User: The target is a putative adenylate kinase from Desulfurococcaceae: MGMLIVIAGTPGTGKTSVSRELSLITGLPVVDLGSFALEKGFIVDFDYERNSYVVDEDALSQSIVELASKSESDLIVSTLYPEILKPEIVRYVFVLRTHPLILEKRLEAKNWSRRKINENIMAEILGVVSYNAVEAFGEEKVFEVDTSNTTPREAAEMISRIMSGVEAVKPGVRVDWLLLLPVEVVSRFKDYE

My starting nanobody is: QVQLVESGGGLVQAGGSLRLSCAASGRNVSRLAVAWFRRAPGKEREFVAAIYGRKGTTYYTDSVKGRFTISRDHAKNTVSLQMNSLRPEDTAVYYCAALVPHIVRDDFSTSWGQGTRVTVSA

In silico complex, binder last:
Amino acid sequence: MGMLIVIAGTPGTGKTSVSRELSLITGLPVVDLGSFALEKGFIVDFDYERNSYVVDEDALSQSIVELASKSESDLIVSTLYPEILKPEIVRYVFVLRTHPLILEKRLEAKNWSRRKINENIMAEILGVVSYNAVEAFGEEKVFEVDTSNTTPREAAEMISRIMSGVEAVKPGVRVDWLLLLPVEVVSRFKDYE
Amino acid sequence: QVQLVESGGGLVQAGGSLRLSCAASGRNVSRLAVAWFRRAPGKEREFVAAIYGRKGTTYYTDSVKGRFTISRDHAKNTVSLQMNSLRPEDTAVYYCAALVPHIVRDDFSTSWGQGTRVTVSA
């Protein structure tokens, strides 16, 4: 039975590319949770107000348990919403963190409204992914990895060293953008109506 | 899906107090970043206060610091805004908002309540 190595983060923090690089280093397969939900038909509705698929979270979570139970290796899971995964099969959660001003530049390359950019940068500023991961899995399984000024390969190599015990990194929520950023920077992203 | 319902608005004299409540359903409020916004007549919606994180870290816009307190109740799945020393300029419709993750889209959006009206008379 395989266990899950979760790569989590807000949009633009590098989940997809870091997961790919980690797969290359470790030989472990990657599951993109959103793609998996869509491909396997765990969609129960469409939310027209938010232009988003509504996912059957219990069915998706159970399907991941079944996938892991049939796997002879651990699985890399990429998602911004790790808390739907069963804690008993999660080995690690790596939460990618990116400086909000750098994140803004990455998101500006997408075809997104300013409102959508701002609300997603605010999710990073508030640390929503890290907070939810610690609540779901406990502090000891959660490690933050800064992707502000690292390549995806460098981030994946750090993750690999943490998993193997070569790198002594303290677990838990370590990055607090509200403490680190000038109030002027935070104010820049408060308008997300 | 997350649904937010505000309550506790009303008419109050300047200097008075009100306590607003935001009841969440569909998701545990302890796992959401929840904020209060307000919209005065003819004005843009403005940020008031937010609560997030396991410790319940709070953030307030300058005009309400020292007068408003945001808190949450995990057992009732609610977030509250205690508003003291109210001023006529606090008159607005107050909205509760939460950042909602989308698994397939791989991004966040904001879920809004319907609003609750606060009127502060001189």

Where does it sit?

Advisor: It covers helices and loops, including a nonpolar patch around target Leu126 and Val128, a helix carrying Tyr131 and Glu135, and a pocket around Leu33 and Tyr81. Numbering is sequential along each chain, not by an antibody scheme. All structures, and all gains, losses and ties in binding, are computed rather than measured.

User: Does R27K make this binder stickier?

Advisor: No, it is predicted to be about equally sticky. In CDR1, lysine keeps arginine's hydrogen bond to target Tyr81 and trades packing on that ring for a salt bridge with Glu57. The binder keeps Arg27.

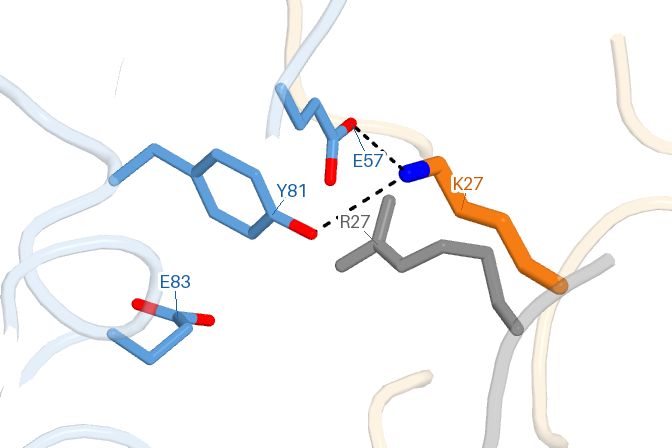
R27K near target Glu57 and Tyr81, with the old side chain gray, the new one orange and target residues blue. Only one of the repeated predictions is pictured each time, with dashes for its possible hydrogen bonds; only those that persist from model to model count as bonds in the text.

User: After R54Y, does it bind more or less avidly?

Advisor: Far more avidly, the predictions suggest. In CDR2, arginine rests against target Glu135, while tyrosine also reaches Tyr131 and Val134, so a broad ring probably suits this partly nonpolar surface. Binder Ser30 and Arg31 also gain polar contacts with target Glu135. This mutant becomes the best design so far.

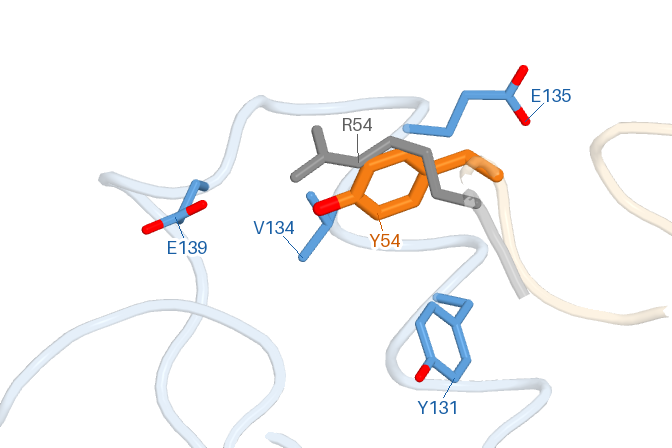
R54Y near target Tyr131, Val134 and Glu135.

User: If the R31G mutant were made, would it lose grip?

Advisor: Yes, its grip is predicted to loosen. This CDR1 arginine lies against target Glu83, Asn132 and Glu135, pairing its charge with the last. Glycine retains only the backbone hydrogen bond to Asn132, so the missing side chain plausibly explains the drop.

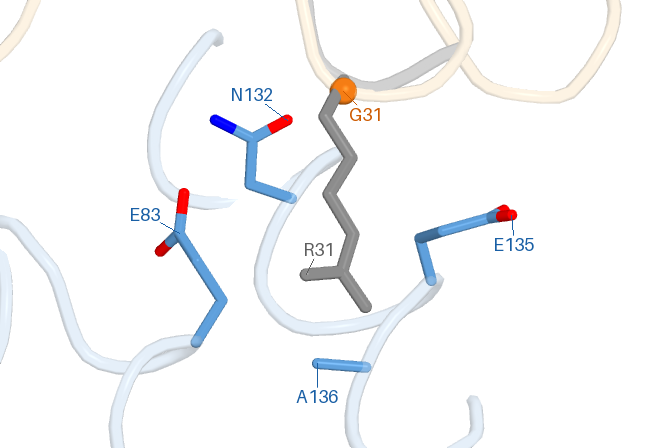
R31G near target Glu83, Asn132 and Glu135.

User: Would you expect I103L to bind less well than the best design so far?

Advisor: No, comparable binding is expected. In CDR3, leucine still meets target Leu33, Leu60 and Tyr81, exchanging Val55 for Gly34. The binder keeps Ile103.

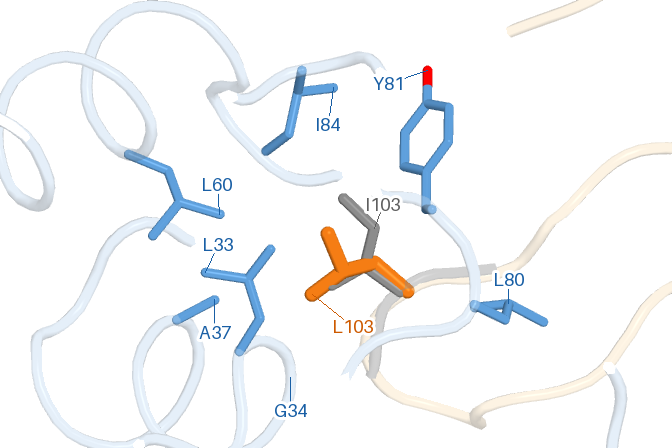
I103L near target Leu33, Gly34, Leu60 and Tyr81.

User: Would I regret ordering Y59P?

Advisor: Probably, as predicted binding gets far worse. The CDR2 tyrosine leans on target Leu178 and Val186, whereas proline makes no lasting contact. Proline may also distort the backbone, which could explain why CDR1 loses hydrogen bonds to target Asn132 and Glu135.

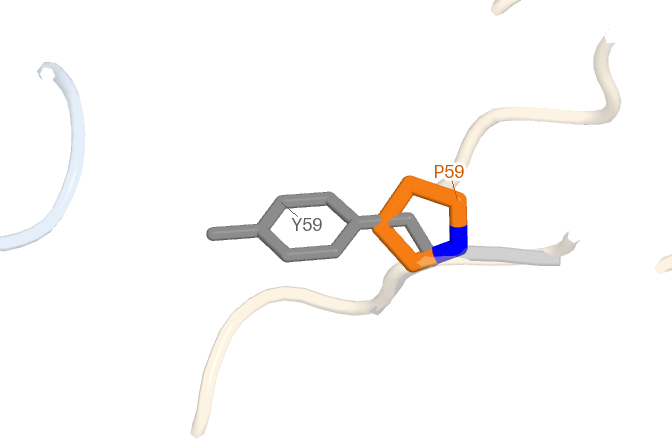
Y59P, with the old binder laid onto the new pose.

User: Is the G53W mutant a stronger or a weaker binder?

Advisor: A far weaker one, as modelled. The CDR2 glycine only grazes target Tyr131. Tryptophan reaches target Glu135, but binder Arg27 lets go of target Tyr81, and binder Ser30 loses its hydrogen bond. The added bulk probably forces the nanobody to sit differently.

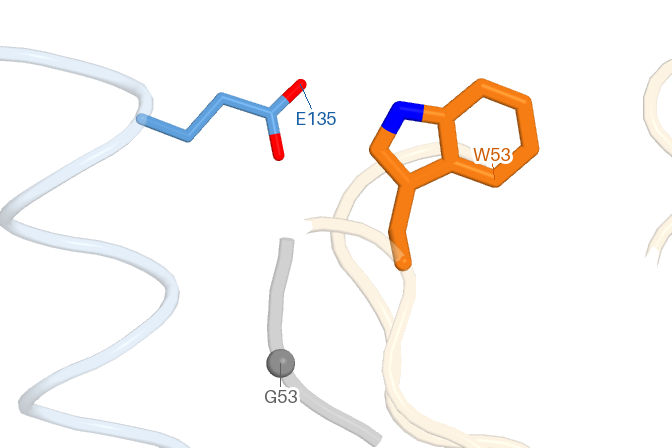
G53W near target Glu135, with the old binder laid onto the new pose.

User: Does S111T make it stickier?

Advisor: No, predicted stickiness is about the same. The CDR3 serine brushes target Arg50, and threonine hydrogen-bonds to it without evident benefit. Serine stays.

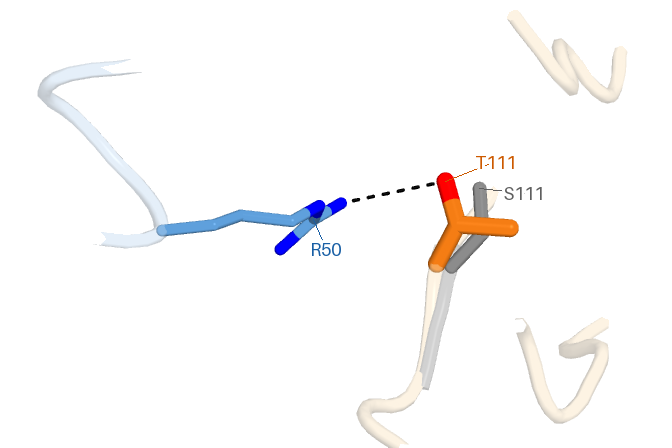
S111T near target Arg50.

User: After I103M, is binding more or less avid?

Advisor: Apparently neither, by prediction. Like leucine, flexible methionine keeps target Leu33, Leu60 and Tyr81 and swaps Val55 for Gly34. The pocket seems to accept several nonpolar shapes, and isoleucine stays.

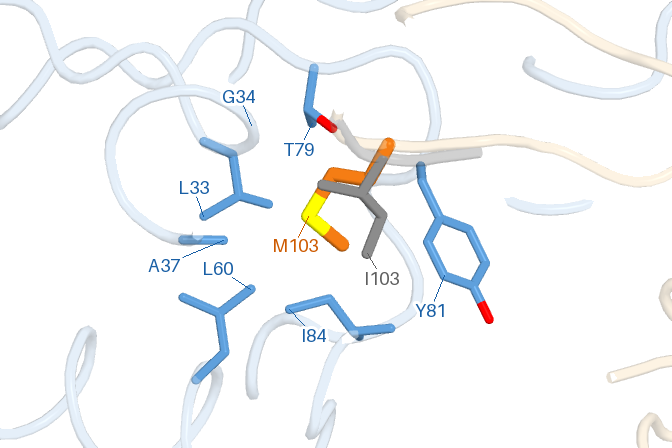
I103M near target Leu33, Gly34, Leu60 and Tyr81.

User: Would the Y52V mutant lose grip?

Advisor: Yes, the modelled grip loosens. The CDR2 tyrosine spans target Leu126, Tyr131 and Leu178, while valine touches Val128 and Tyr131. It is probably too short to replace the ring, and some CDR1 contacts disappear too.

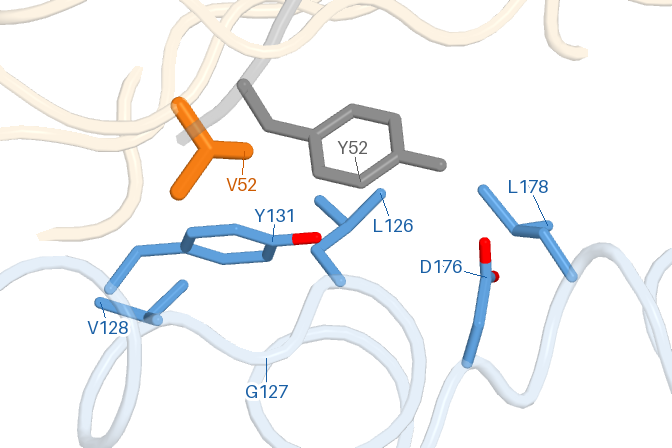
Y52V near target Leu126, Val128, Tyr131 and Leu178.

User: Should I anticipate weaker binding from D107E?

Advisor: No, similar binding is predicted. Either acid in this CDR3 position lies against target Trp112 and forms a salt bridge with target Lys116, so the extra length seems tolerated. Aspartate stays.

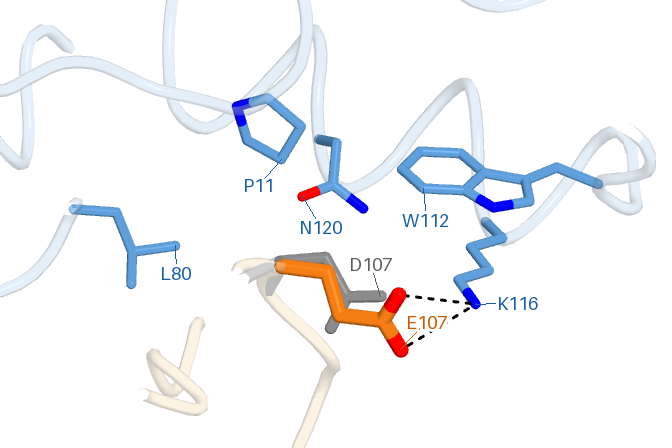
D107E near target Trp112 and Lys116.

User: Is L99I a change I'd regret ordering?

Advisor: No, it improves predicted binding. In CDR3, leucine contacts target Glu119, Met122, Ala123 and Tyr192, while isoleucine sits on Leu126 and Val128. Binder Ala33, Phe37 and Phe47 gain packing on target Val128, Met122 and Leu126, respectively. Branching nearer the backbone may seat the nanobody better on this greasy patch, outweighing lost CDR1 hydrogen bonds. L99I joins R54Y in the best design so far.

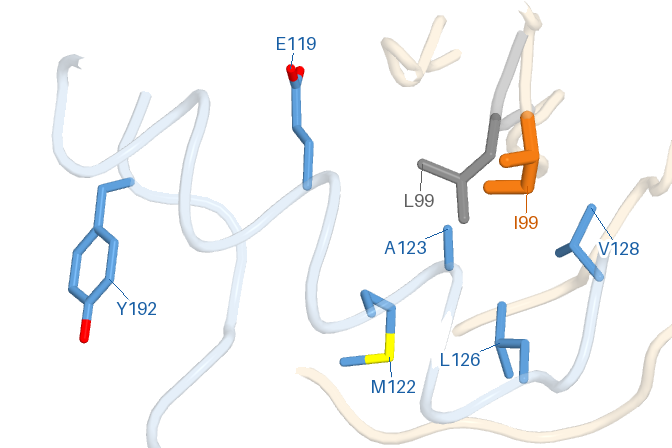
L99I near target Met122, Ala123, Leu126 and Val128.

User: Which describes the Y52M mutant, stronger or weaker than that design?

Advisor: Far weaker, in the predictions. Tyrosine now hydrogen-bonds to the backbone of target Leu126 and nestles against Leu126, Val128 and Tyr131. Methionine loses that bond and the Val128 contact, and binder Gly56 and Thr57 lose backbone bonds to target Glu135. Together with valine's result, this suggests the tyrosine helps position CDR2.

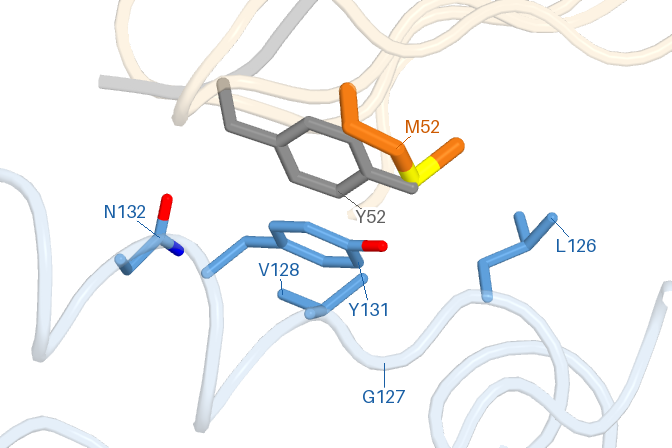
Y52M near target Leu126, Val128 and Tyr131.

User: Does I103T make the binder stickier?

Advisor: No, it is computed to be about as sticky. Isoleucine touches target Leu33, Val55 and Tyr81, and the smaller, more polar threonine keeps only Leu33. The contacts don't explain why that costs so little. Isoleucine stays.

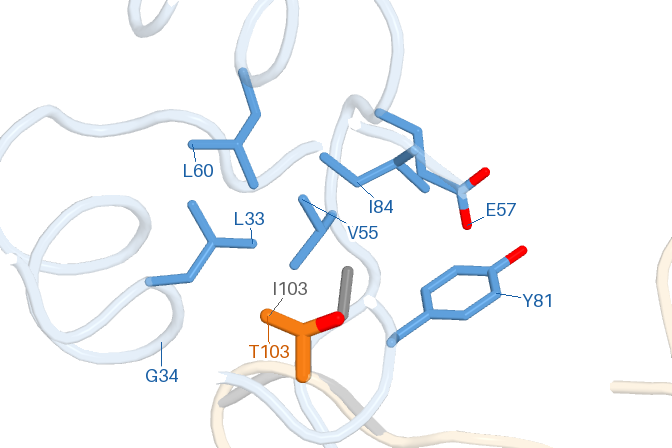
I103T near target Leu33, Val55 and Tyr81.

User: With T57R, does it bind more or less avidly?

Advisor: Less avidly, it is predicted. The CDR2 threonine hydrogen-bonds to target Glu135 through both backbone and side chain. Arginine stays on target Tyr131 but abandons Glu135 for a salt bridge with Asp176. Binder Ala33 and Phe37 also leave the nonpolar patch, so the new charge pair apparently cannot repay what it disturbs.

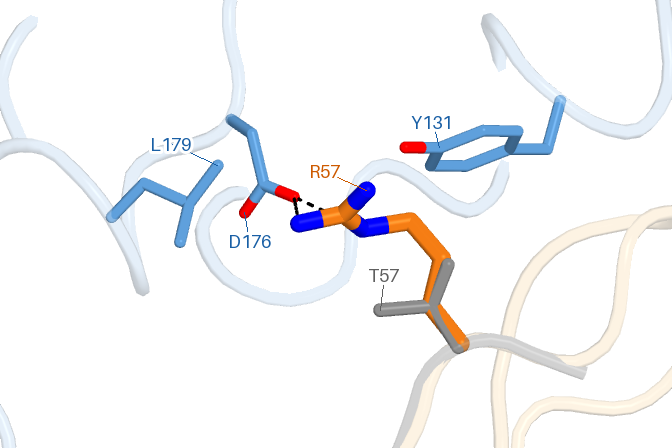
T57R near target Tyr131 and Asp176, with the old binder laid onto the new pose.

User: Would D106S loosen its grip?

Advisor: No, the predicted grip stays about the same. The CDR3 aspartate forms a salt bridge with target Lys15, whereas serine only skims Pro11, Lys15 and Leu80. That bridge seems dispensable, but with nothing gained, aspartate stays.

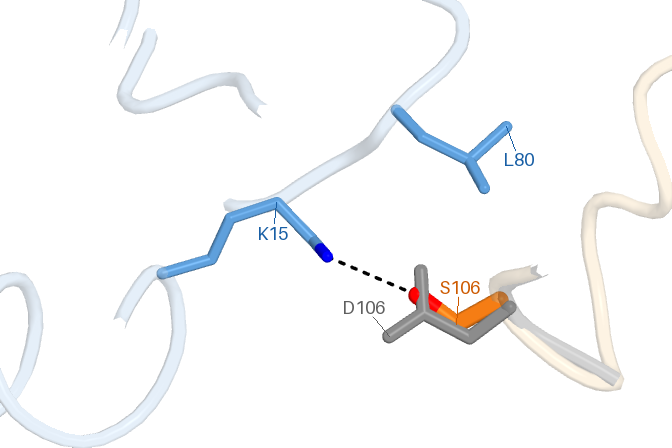
D106S near target Lys15 and Leu80.

User: Would you expect the T110A mutant to bind less well?

Advisor: No, comparable binding is expected. Alanine gives up this CDR3 threonine's packing against target Glu119 but keeps the backbone hydrogen bond, which needs no particular side chain. Threonine stays.

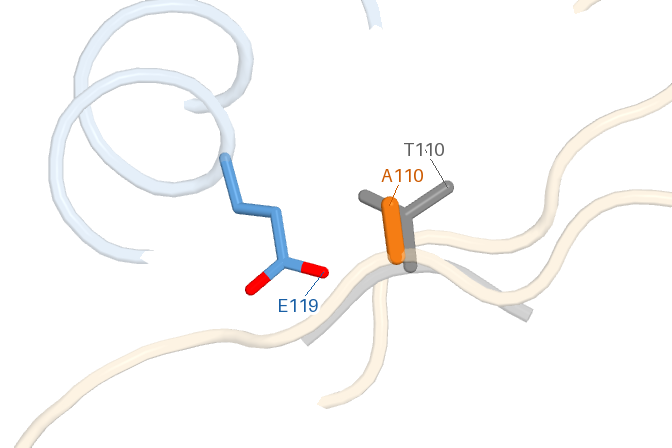
T110A near target Glu119.

User: Would I regret ordering T110K?

Advisor: Probably, since computed binding gets worse. Lysine keeps threonine's backbone bond and packing with target Glu119, so local contacts don't explain it. The cost may lie elsewhere, as binder Arg27 loses its salt bridge to target Glu57, and binder Ala33 and Phe37 lose their nonpolar contacts.

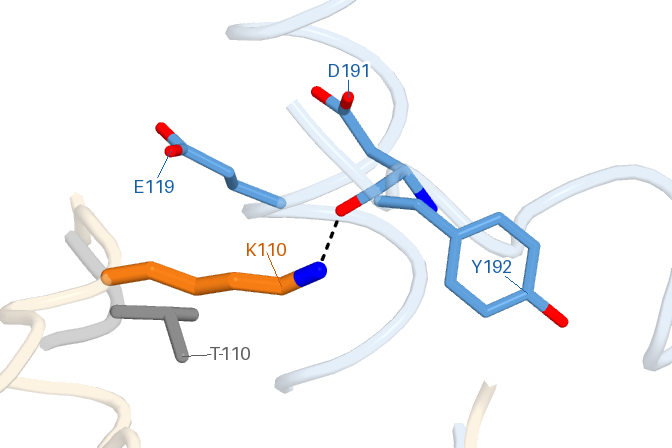
T110K near target Glu119, Asp191 and Tyr192.

User: Is the R105L mutant stronger or weaker than the best design so far?

Advisor: Neither, it is predicted to bind equivalently. The CDR3 arginine hydrogen-bonds to the backbone of target Arg50 but sits near the target's likewise positive Lys116. Leucine sheds both the bond and the repulsion, keeping target Ser52 and adding Tyr53. These effects may cancel, and arginine stays.

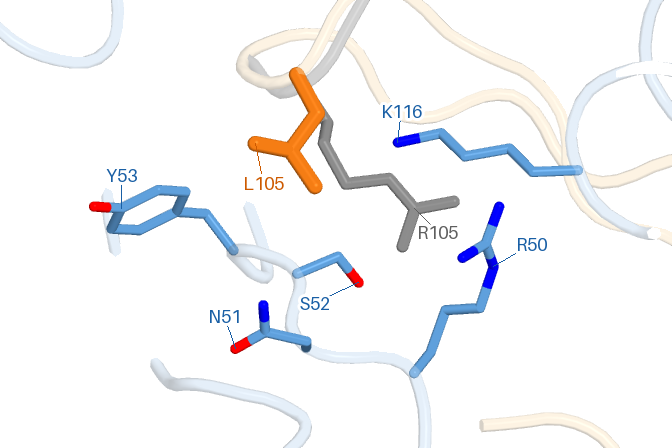
R105L near target Arg50, Ser52, Tyr53 and Lys116.

User: Which design is best overall?

Advisor: R54Y/L99I, which is predicted to bind far better than the start, with a confidently modelled interface: QVQLVESGGGLVQAGGSLRLSCAASGRNVSRLAVAWFRRAPGKEREFVAAIYGYKGTTYYTDSVKGRFTISRDHAKNTVSLQMNSLRPEDTAVYYCAAIVPHIVRDDFSTSWGQGTRVTVSA

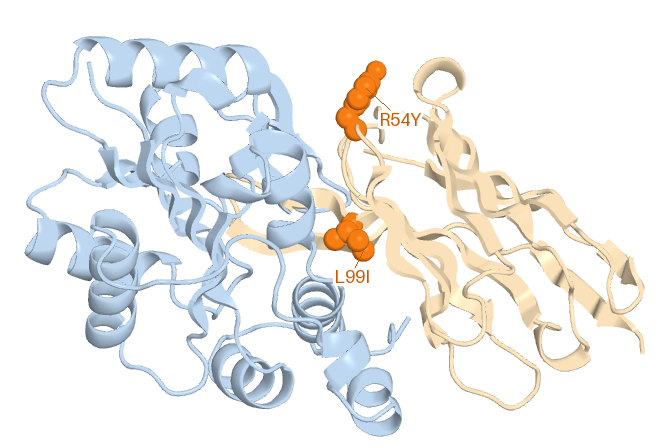
The final complex, with the target pale blue, the binder pale orange and the R54Y/L99I side chains as orange spheres.

User: So what does this target want from a binder?

Advisor: The predictions favor nonpolar cover over target Met122, Leu126, Val128 and Tyr131. On the binder, that means isoleucine over leucine at 99 and tyrosine at 52, supported by Ala33, Phe37 and Phe47. They also favor binder Thr57 hydrogen-bonding to target Glu135, and binder Tyr59 against target Leu178. Tyrosine beats arginine at 54 and arginine beats glycine at 31, although neither position keeps a steady target contact in the final model.

In CDR3, Phe108 sits among the target's Leu80, Ala123 and Val129, but no mutant tests it. Binder positions 103, 105, 106, 107 and 111 tolerate the changes tried, as does 27 in CDR1, and 110 accepts alanine.

The predictions disfavor tryptophan in place of binder Gly53, proline at 59, valine or methionine at 52, and long, positive side chains at 57 or 110. A new salt bridge or hydrogen bond alone is no assurance of better predicted binding, especially if packing on the nonpolar patch is lost.